# A nanobody against a Dubosiella CXXX repeat peptide modification system protein

The surface covered by the nanobody consisted of two helical stretches and the loop between them, on a CXXX repeat peptide modification system protein from Dubosiella (possibly a single domain of it). All structures and outcomes here were computed, and none was measured.

Target sequence: MNIEYALSDEDLEFIKNVFEKKLALEALIKSEGISANLMKDLISTYSQINAEYTNWWSKKIKELNLENSNYELQVDFENKRIVNI

Starting nanobody: EVQLVESGGGLVQPGGSLRLSCAASGSIFNSIPAAWYRQAPGKGRELVAGIVNGDLIIYADSVKGRFTISRDNAKNTLYLQMNSLRPEDTAVYYCAFYLRDYSNGITPRYWGQGTLVTVSS

Predicted structure:
């Protein structure tokens, strides 16, 4: 069963921004030379970004009526849609 | 091959200012994050400042309020404006870019050769 759900430009811009921040923070957290205070700030920021990511997906899953399904979903940034794997 | 060239280092008095530049080759410049690291003599390399994405910027406590990281996409250049310099800021400064490898999730980090900043009275 194929899931294809078109995203608005605003939705796409938002989730792209959040996803990129999430990945960038993961890369910095894994790097070396991070003081304890800076690590605390990075982890706090990462938690906030990850909550935005999770909340966006929760809203989209509800909009798609997929709360009770086992589909694995991802954003297809090239084609501006949510698709299943 | 990725090429990063830092410049703008030099000898400066305490309280002075320097602006470091990092020219990045081609496609790497739009990579995220972009960061400045430094390494003082006899010490490990440490993260100084990073641009996570767009407006999200982080700084080490030791440089907050004194250093400003920025990027100019038109010139493929990352900057570090350093104000109110102190002797403990003496180090070789390196820019770093991370390139996401979607195929295996590894984010390779690319370094320049570094530019020396010496803060001495």
């Amino acid at each position: 069963m194929n899931i294809e759900y078109a995203l608005s430009d605003e939705d796409l811009e938002f989730i792209k921004n959040v996803f990129e921040k999430k990945l960038a923070l993961e890369a910095l957290i894994k790097s070396e030379g991070i003081s304890a205070n800076l690590m605390k700030d990075l982890i706090s920021t990462y938690s906030q970004i990850n909550a935005e990511y999770t909340n966006w997906w929760s809203k989209k899953i509800k909009e798609l009526n997929l709360e009770n399904s086992n589909y694995e979903l991802q954003v297809d940034f090239e084609n501006k849609r949510i698709v299943n794997i | 091959e990725v090429q990063l060239v830092e410049s703008g280092g030099g000898l400066v008095q305490p309280g002075g200012s320097l602006r470091l530049s990092c020219a990045a080759s081609g496609s790497i410049f739009n990579s995220i994050p972009a960061a400045w690291y430094r390494q003082a003599p006899g010490k490990g390399r440490e993260l100084v400042a990073g641009i996570v994405n767009g407006d999200l910027i982080i700084y080490a406590d030791s440089v907050k309020g004194r250093f400003t990281i920025s990027r100019d996409n038109a010139k493929n250049t990352l900057y570090l404006q350093m104000n109110s310099l102190r002797p403990e800021d003496t180090a070789v400064y390196y820019c770093a870019f991370y390139l996401r490898d979607y195929s295996n999730g590894i984010t390779p980090r690319y370094w320049g050769q570094g530019t020396l900043v010496t803060v001495s009275s």

Numbering runs sequentially along each chain, with no antibody scheme. On the target, A24, L25, A27, L28, L38 and L42 formed a nonpolar patch bordered by E20, K21, E32 and D41. Each candidate was built from and compared with the template, the best design up to that point.

## CDR1 and CDR2 on the helical face

Candidate 1 combined I32L in CDR1 with L56F in CDR2. Binder I32 had rested on target E20 and A24, while L56 had grazed target L25 and T45. The pair was predicted to be severely damaging, and no reliable pose emerged. Both changes kept nonpolar character, so shape may have been the problem at either site.

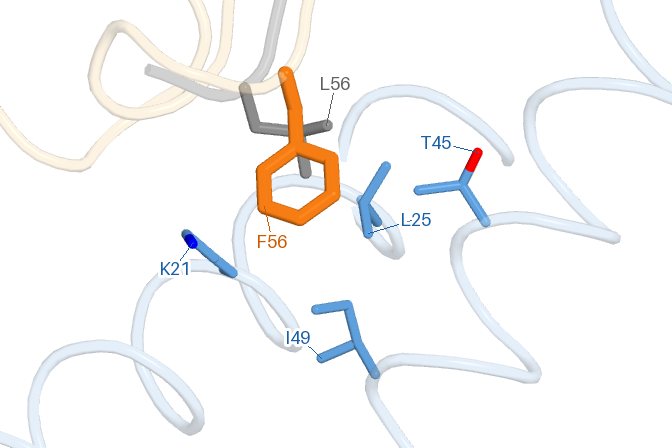
L56F near target K21, L25, T45 and I49, with the old side chain in gray, the new one in orange and target residues in blue. These views use one predicted model apiece and draw its polar contacts as dashes; a bond that most other predictions lack is treated as absent in the text.

Candidate 2 paired L56K with Y98T in CDR3, whose tyrosine had lain against target A27. It ranked far worse and could not be placed with confidence. A charge near target K21 and L25, or the missing ring, could have been responsible.

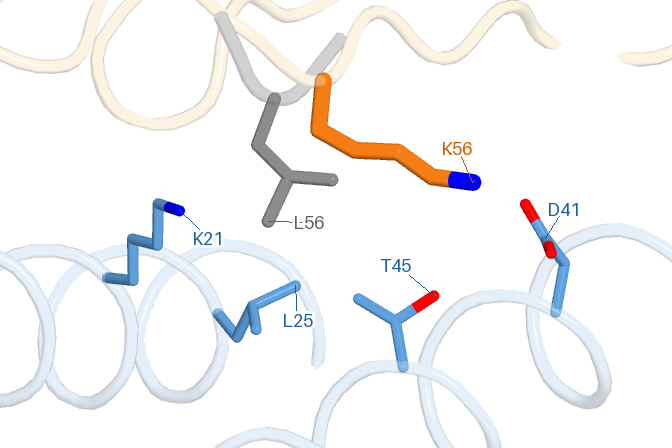
L56K with target K21, L25, D41 and T45.

Candidate 3 carried only P33R, replacing a CDR1 proline seated on target A24, A27 and L28. It was expected to be a much weaker binder, and its pose was uncertain. A long, charged side chain probably could not fit against this close, nonpolar surface.

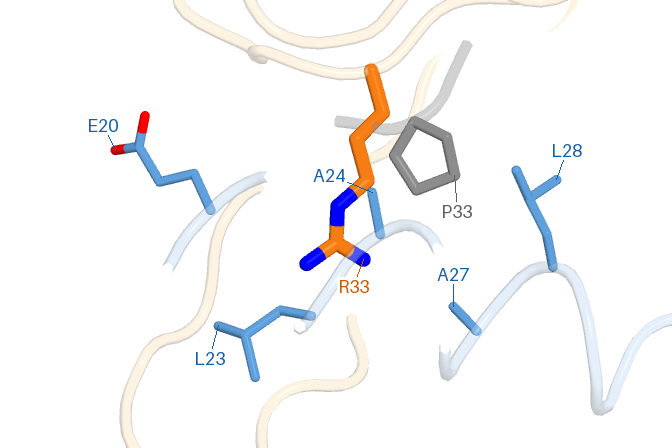
P33R with target E20, L23, A24, A27 and L28.

Candidate 4 altered the same proline with P33D and added N53D, where the CDR2 asparagine had touched target K21. The predicted effect was strongly negative, with no dependable pose. Burying a carboxylate at 33 would be costly, and D53 might have repelled target E20, but the two effects were not separated.

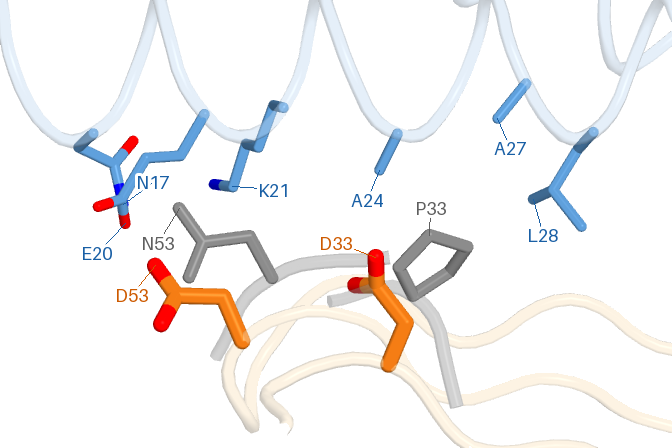
N53D and P33D with target N17, E20, K21, A24, A27 and L28.

Candidate 5, V52L, lengthened a CDR2 valine nestled among target K21, A24 and L25. This was expected to reduce affinity, and the binding geometry was unresolved. The site seemed to suit valine's compact, branched shape.

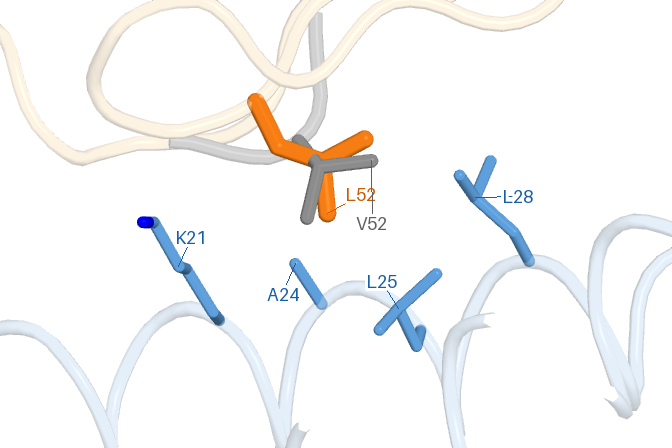
V52L with target K21, A24, L25 and L28.

Candidate 6 joined V52W to I32D, changing two residues that had both touched target A24. It ranked far worse and lacked a trustworthy pose. Tryptophan may have crowded the helix, and aspartate would have put a negative charge beside target E20.

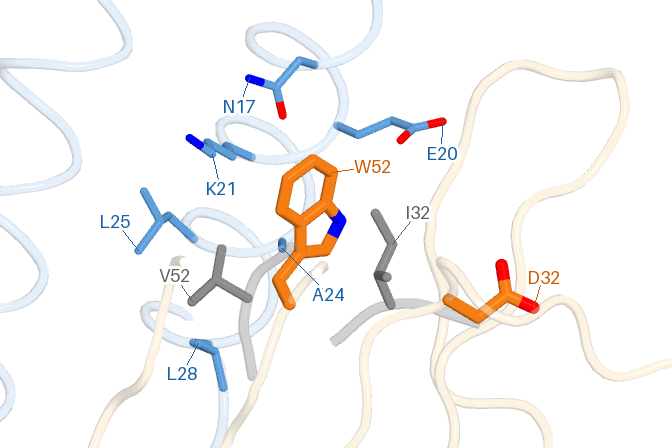
V52W and I32D with target N17, E20, K21, A24, L25 and L28.

## The CDR3 arginines

Candidate 7 combined I32A with R100G, trimming side chains that had covered target E20 and A24, and target L23, respectively. It was expected to be a weaker binder, and no convincing complex was obtained. Lost packing at either position was a plausible cause.

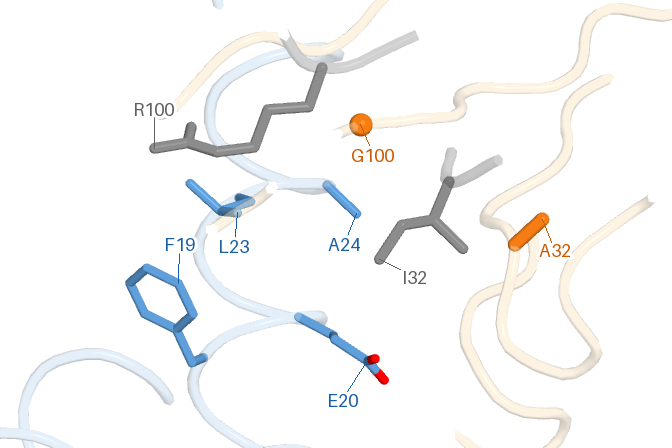
R100G and I32A with target F19, E20, L23 and A24.

Candidate 8, R109G, removed an arginine that had formed a salt bridge with target E32. The predicted effect was negative. Glycine made no lasting contact. Binder L47 and L56 gained packing on target I34 and L25, but I32 lost target E20, and P33 lost target A27 and L28. The arginine may have helped hold the whole nanobody in position.

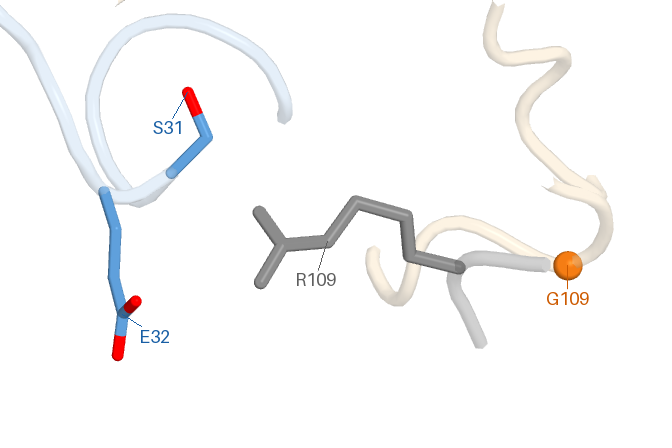
R109G with target S31 and E32.

## CDR2 around target K21

Candidate 9 tested L56G, removing the leucine that had brushed target L25 and T45. It was predicted to be damaging and gave no reliable pose. Even this lightly engaged side chain seemed to matter, through either nonpolar cover or support of the loop.

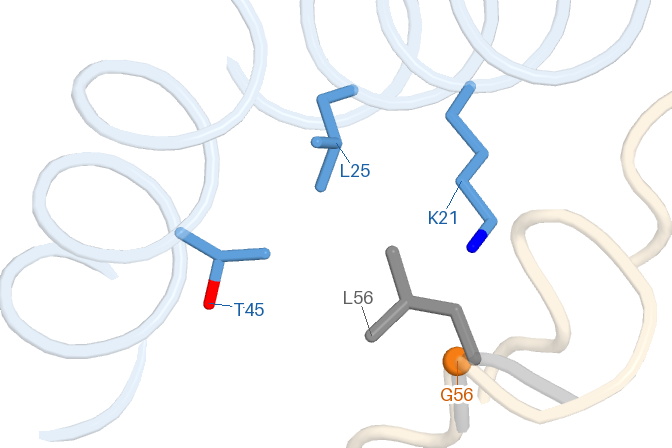
L56G with target K21, L25 and T45.

Candidate 10 introduced N53K, where asparagine had contacted only target K21. The change was expected to enhance affinity, and this candidate became the template. Lysine lay along target N17, E20 and K21 and formed a salt bridge with E20, although binder V52 lost target A24. Its reach and positive charge probably suited this polar rim.

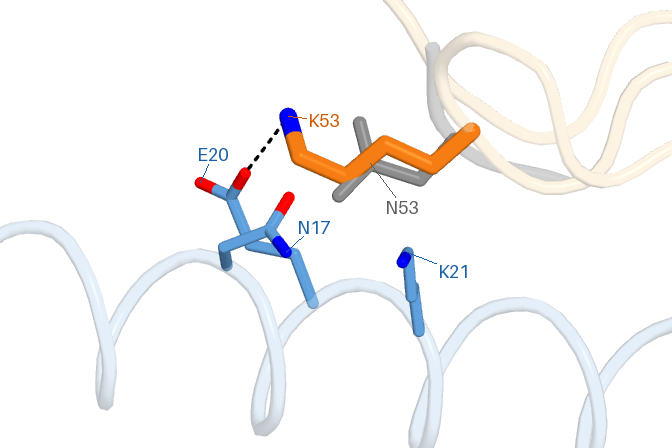
N53K with target N17, E20 and K21.

Candidate 11 exchanged that lysine and its contacts for arginine, K53R. It ranked worse. Yet arginine formed salt bridges with target E13 and E20 and a hydrogen bond with N17, and binder D55 paired with target K21. Meanwhile, binder I32 lost target E20, and V52 shifted from target L25 to K21 and A24. The contacts did not clearly explain the result, but positive charge alone was evidently insufficient.

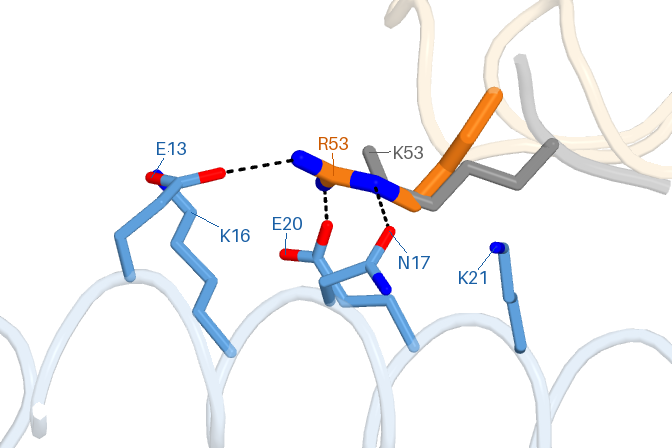
K53R with target E13, K16, N17, E20 and K21.

## CDR3 and its aromatic contact

Candidate 12 made N104G and G105S at CDR3 positions without persistent target contacts. The pair was predicted to be tolerated, ranking about level, and the template was kept. G104 skimmed target L23, S105 stayed clear, and binder Y98 lost target L28. This part of the loop appeared peripheral.

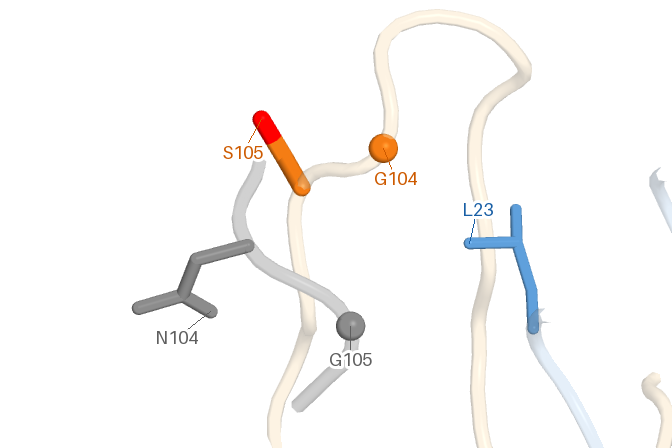
N104G and G105S near target L23, with the old binder laid onto the new pose.

Candidate 13 combined Y59L with Y98G. Binder Y59 had only grazed target L38, whereas Y98 in this template covered target A27 and L28. The candidate was expected to be a weaker binder. L59 kept the light contact, G98 made no steady one, and binder I32 and K53 both lost packing on target E20. The missing ring was the likelier cause, though it was not tested alone.

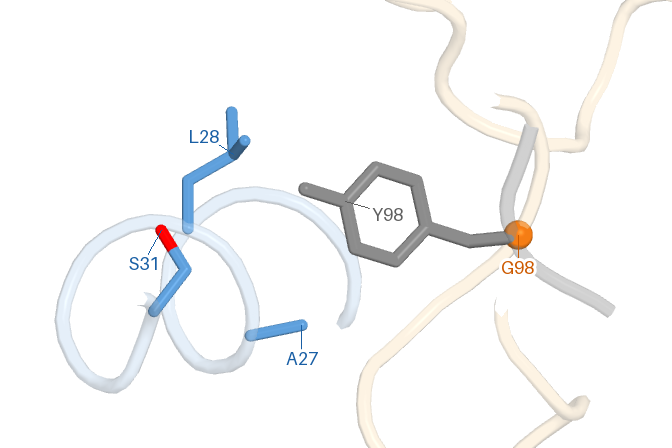
Y98G with target A27, L28 and S31.

Candidate 14 paired Y98F, at that same ring, with R109G, whose arginine now only brushed target S31 and E32. The predicted effect was negative. Phenylalanine preserved the packing on target A27 and L28, while glycine had no stable partner and CDR1 again lost contacts with target E20 and L28. The resemblance to candidate 8 pointed to R109G.

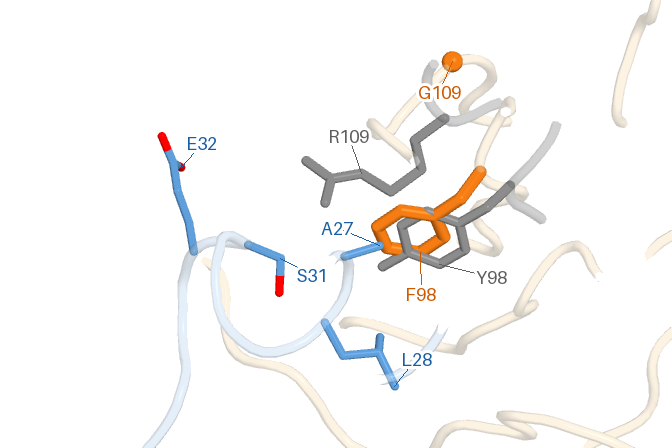
Y98F and R109G with target A27, L28, S31 and E32.

## Packing and periphery across the CDRs

Candidate 15, L56I, rebranched a leucine that in this template lay against target K21 and T45. It was predicted to be tolerated, with essentially unchanged rank, and was not adopted. Isoleucine additionally reached target L25 and I49, and binder D55 paired with target K21. Binder I32 and K53 lost packing on target E20, perhaps offsetting those gains.

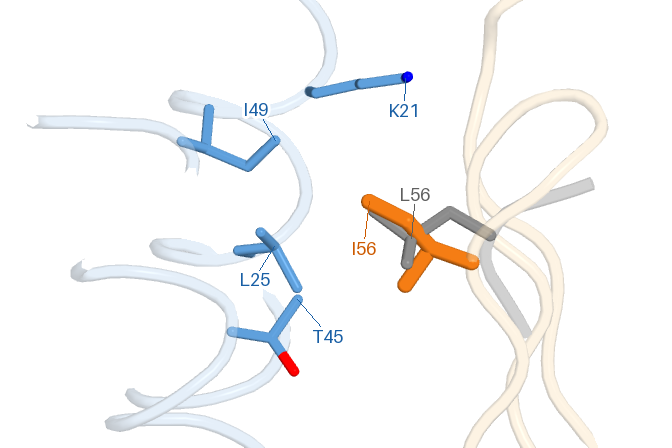
L56I with target K21, L25, T45 and I49.

Candidate 16 combined L56I with P33A, replacing the leucine on target K21 and T45 and the proline on target A24, A27 and L28. It was predicted to be highly advantageous and became the template. I56 packed against target K21, T45 and I49, while A33 only skimmed A24. Binder I32, Y37 and V52 gained packing on target L23, S31 and K21, respectively.

Because L56I alone had been neutral, the gain was attributable to P33A, possibly in cooperation with I56. A small, uncharged residue may have let its neighbours settle more closely, consistent with the poor rankings of the candidates carrying arginine or aspartate there.

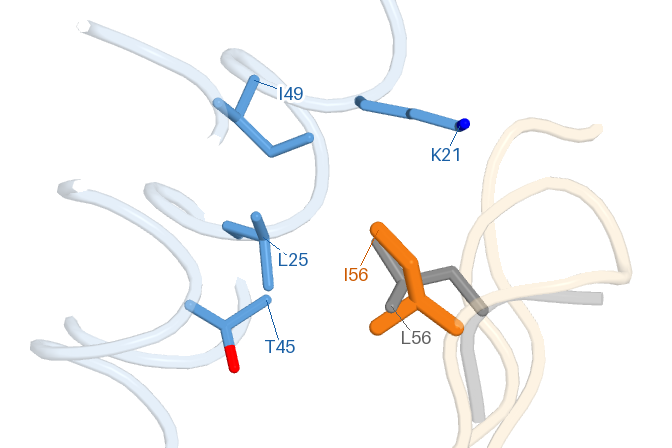
L56I with target K21, L25, T45 and I49.

Candidate 17 tested G105S alone, at a glycine with no lasting target contact. The predicted effect was neutral, and the template stayed. Serine also found no partner, which probably explained the lack of effect.

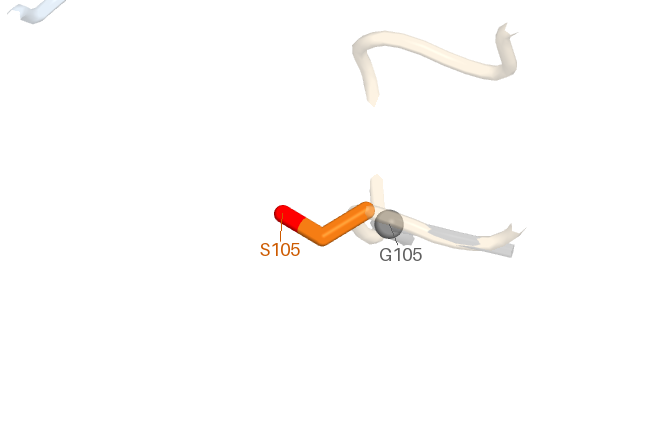
G105S, with no target residue close enough to be drawn.

## What the target favored

The best design was candidate 16, carrying P33A, N53K and L56I. It ranked far better than the starting nanobody and had a confidently predicted interface.

Final sequence: EVQLVESGGGLVQPGGSLRLSCAASGSIFNSIAAAWYRQAPGKGRELVAGIVKGDIIIYADSVKGRFTISRDNAKNTLYLQMNSLRPEDTAVYYCAFYLRDYSNGITPRYWGQGTLVTVSS

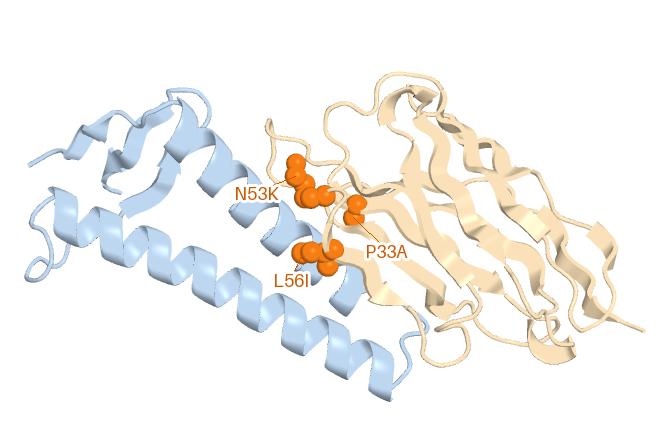
The whole final complex, with the target in pale blue, the binder in pale orange and side chains that differ from the start as orange spheres.

The predictions favored closely fitting nonpolar side chains over the target's helices. These were alanine at binder position 33, valine at 52, and isoleucine or leucine at 56, with isoleucine in the best design. Binder I32 and the ring at 98 also appeared useful, although both were changed only alongside other positions.

At the rim, the predictions favored lysine at 53 opposite target E20 and arginine at 109 opposite target E32. Binder D55 paired with target K21, R100 covered target L23, and Y102 formed a hydrogen bond with target E20. Binder Y37, E46 and L47 held the target loop from S31 to I34, I58 covered target L38 and L42, and D61 and K64 met target N37 and D41. Of these supporting residues only R100 was varied, and never alone. Positions 104 and 105 tolerated the small residues tried.

The predictions argued against charge or bulk at 33, enlarging V52, arginine at 53, and glycine at 56 or 109. They favored overall fit to this surface above extra contacts from any one side chain.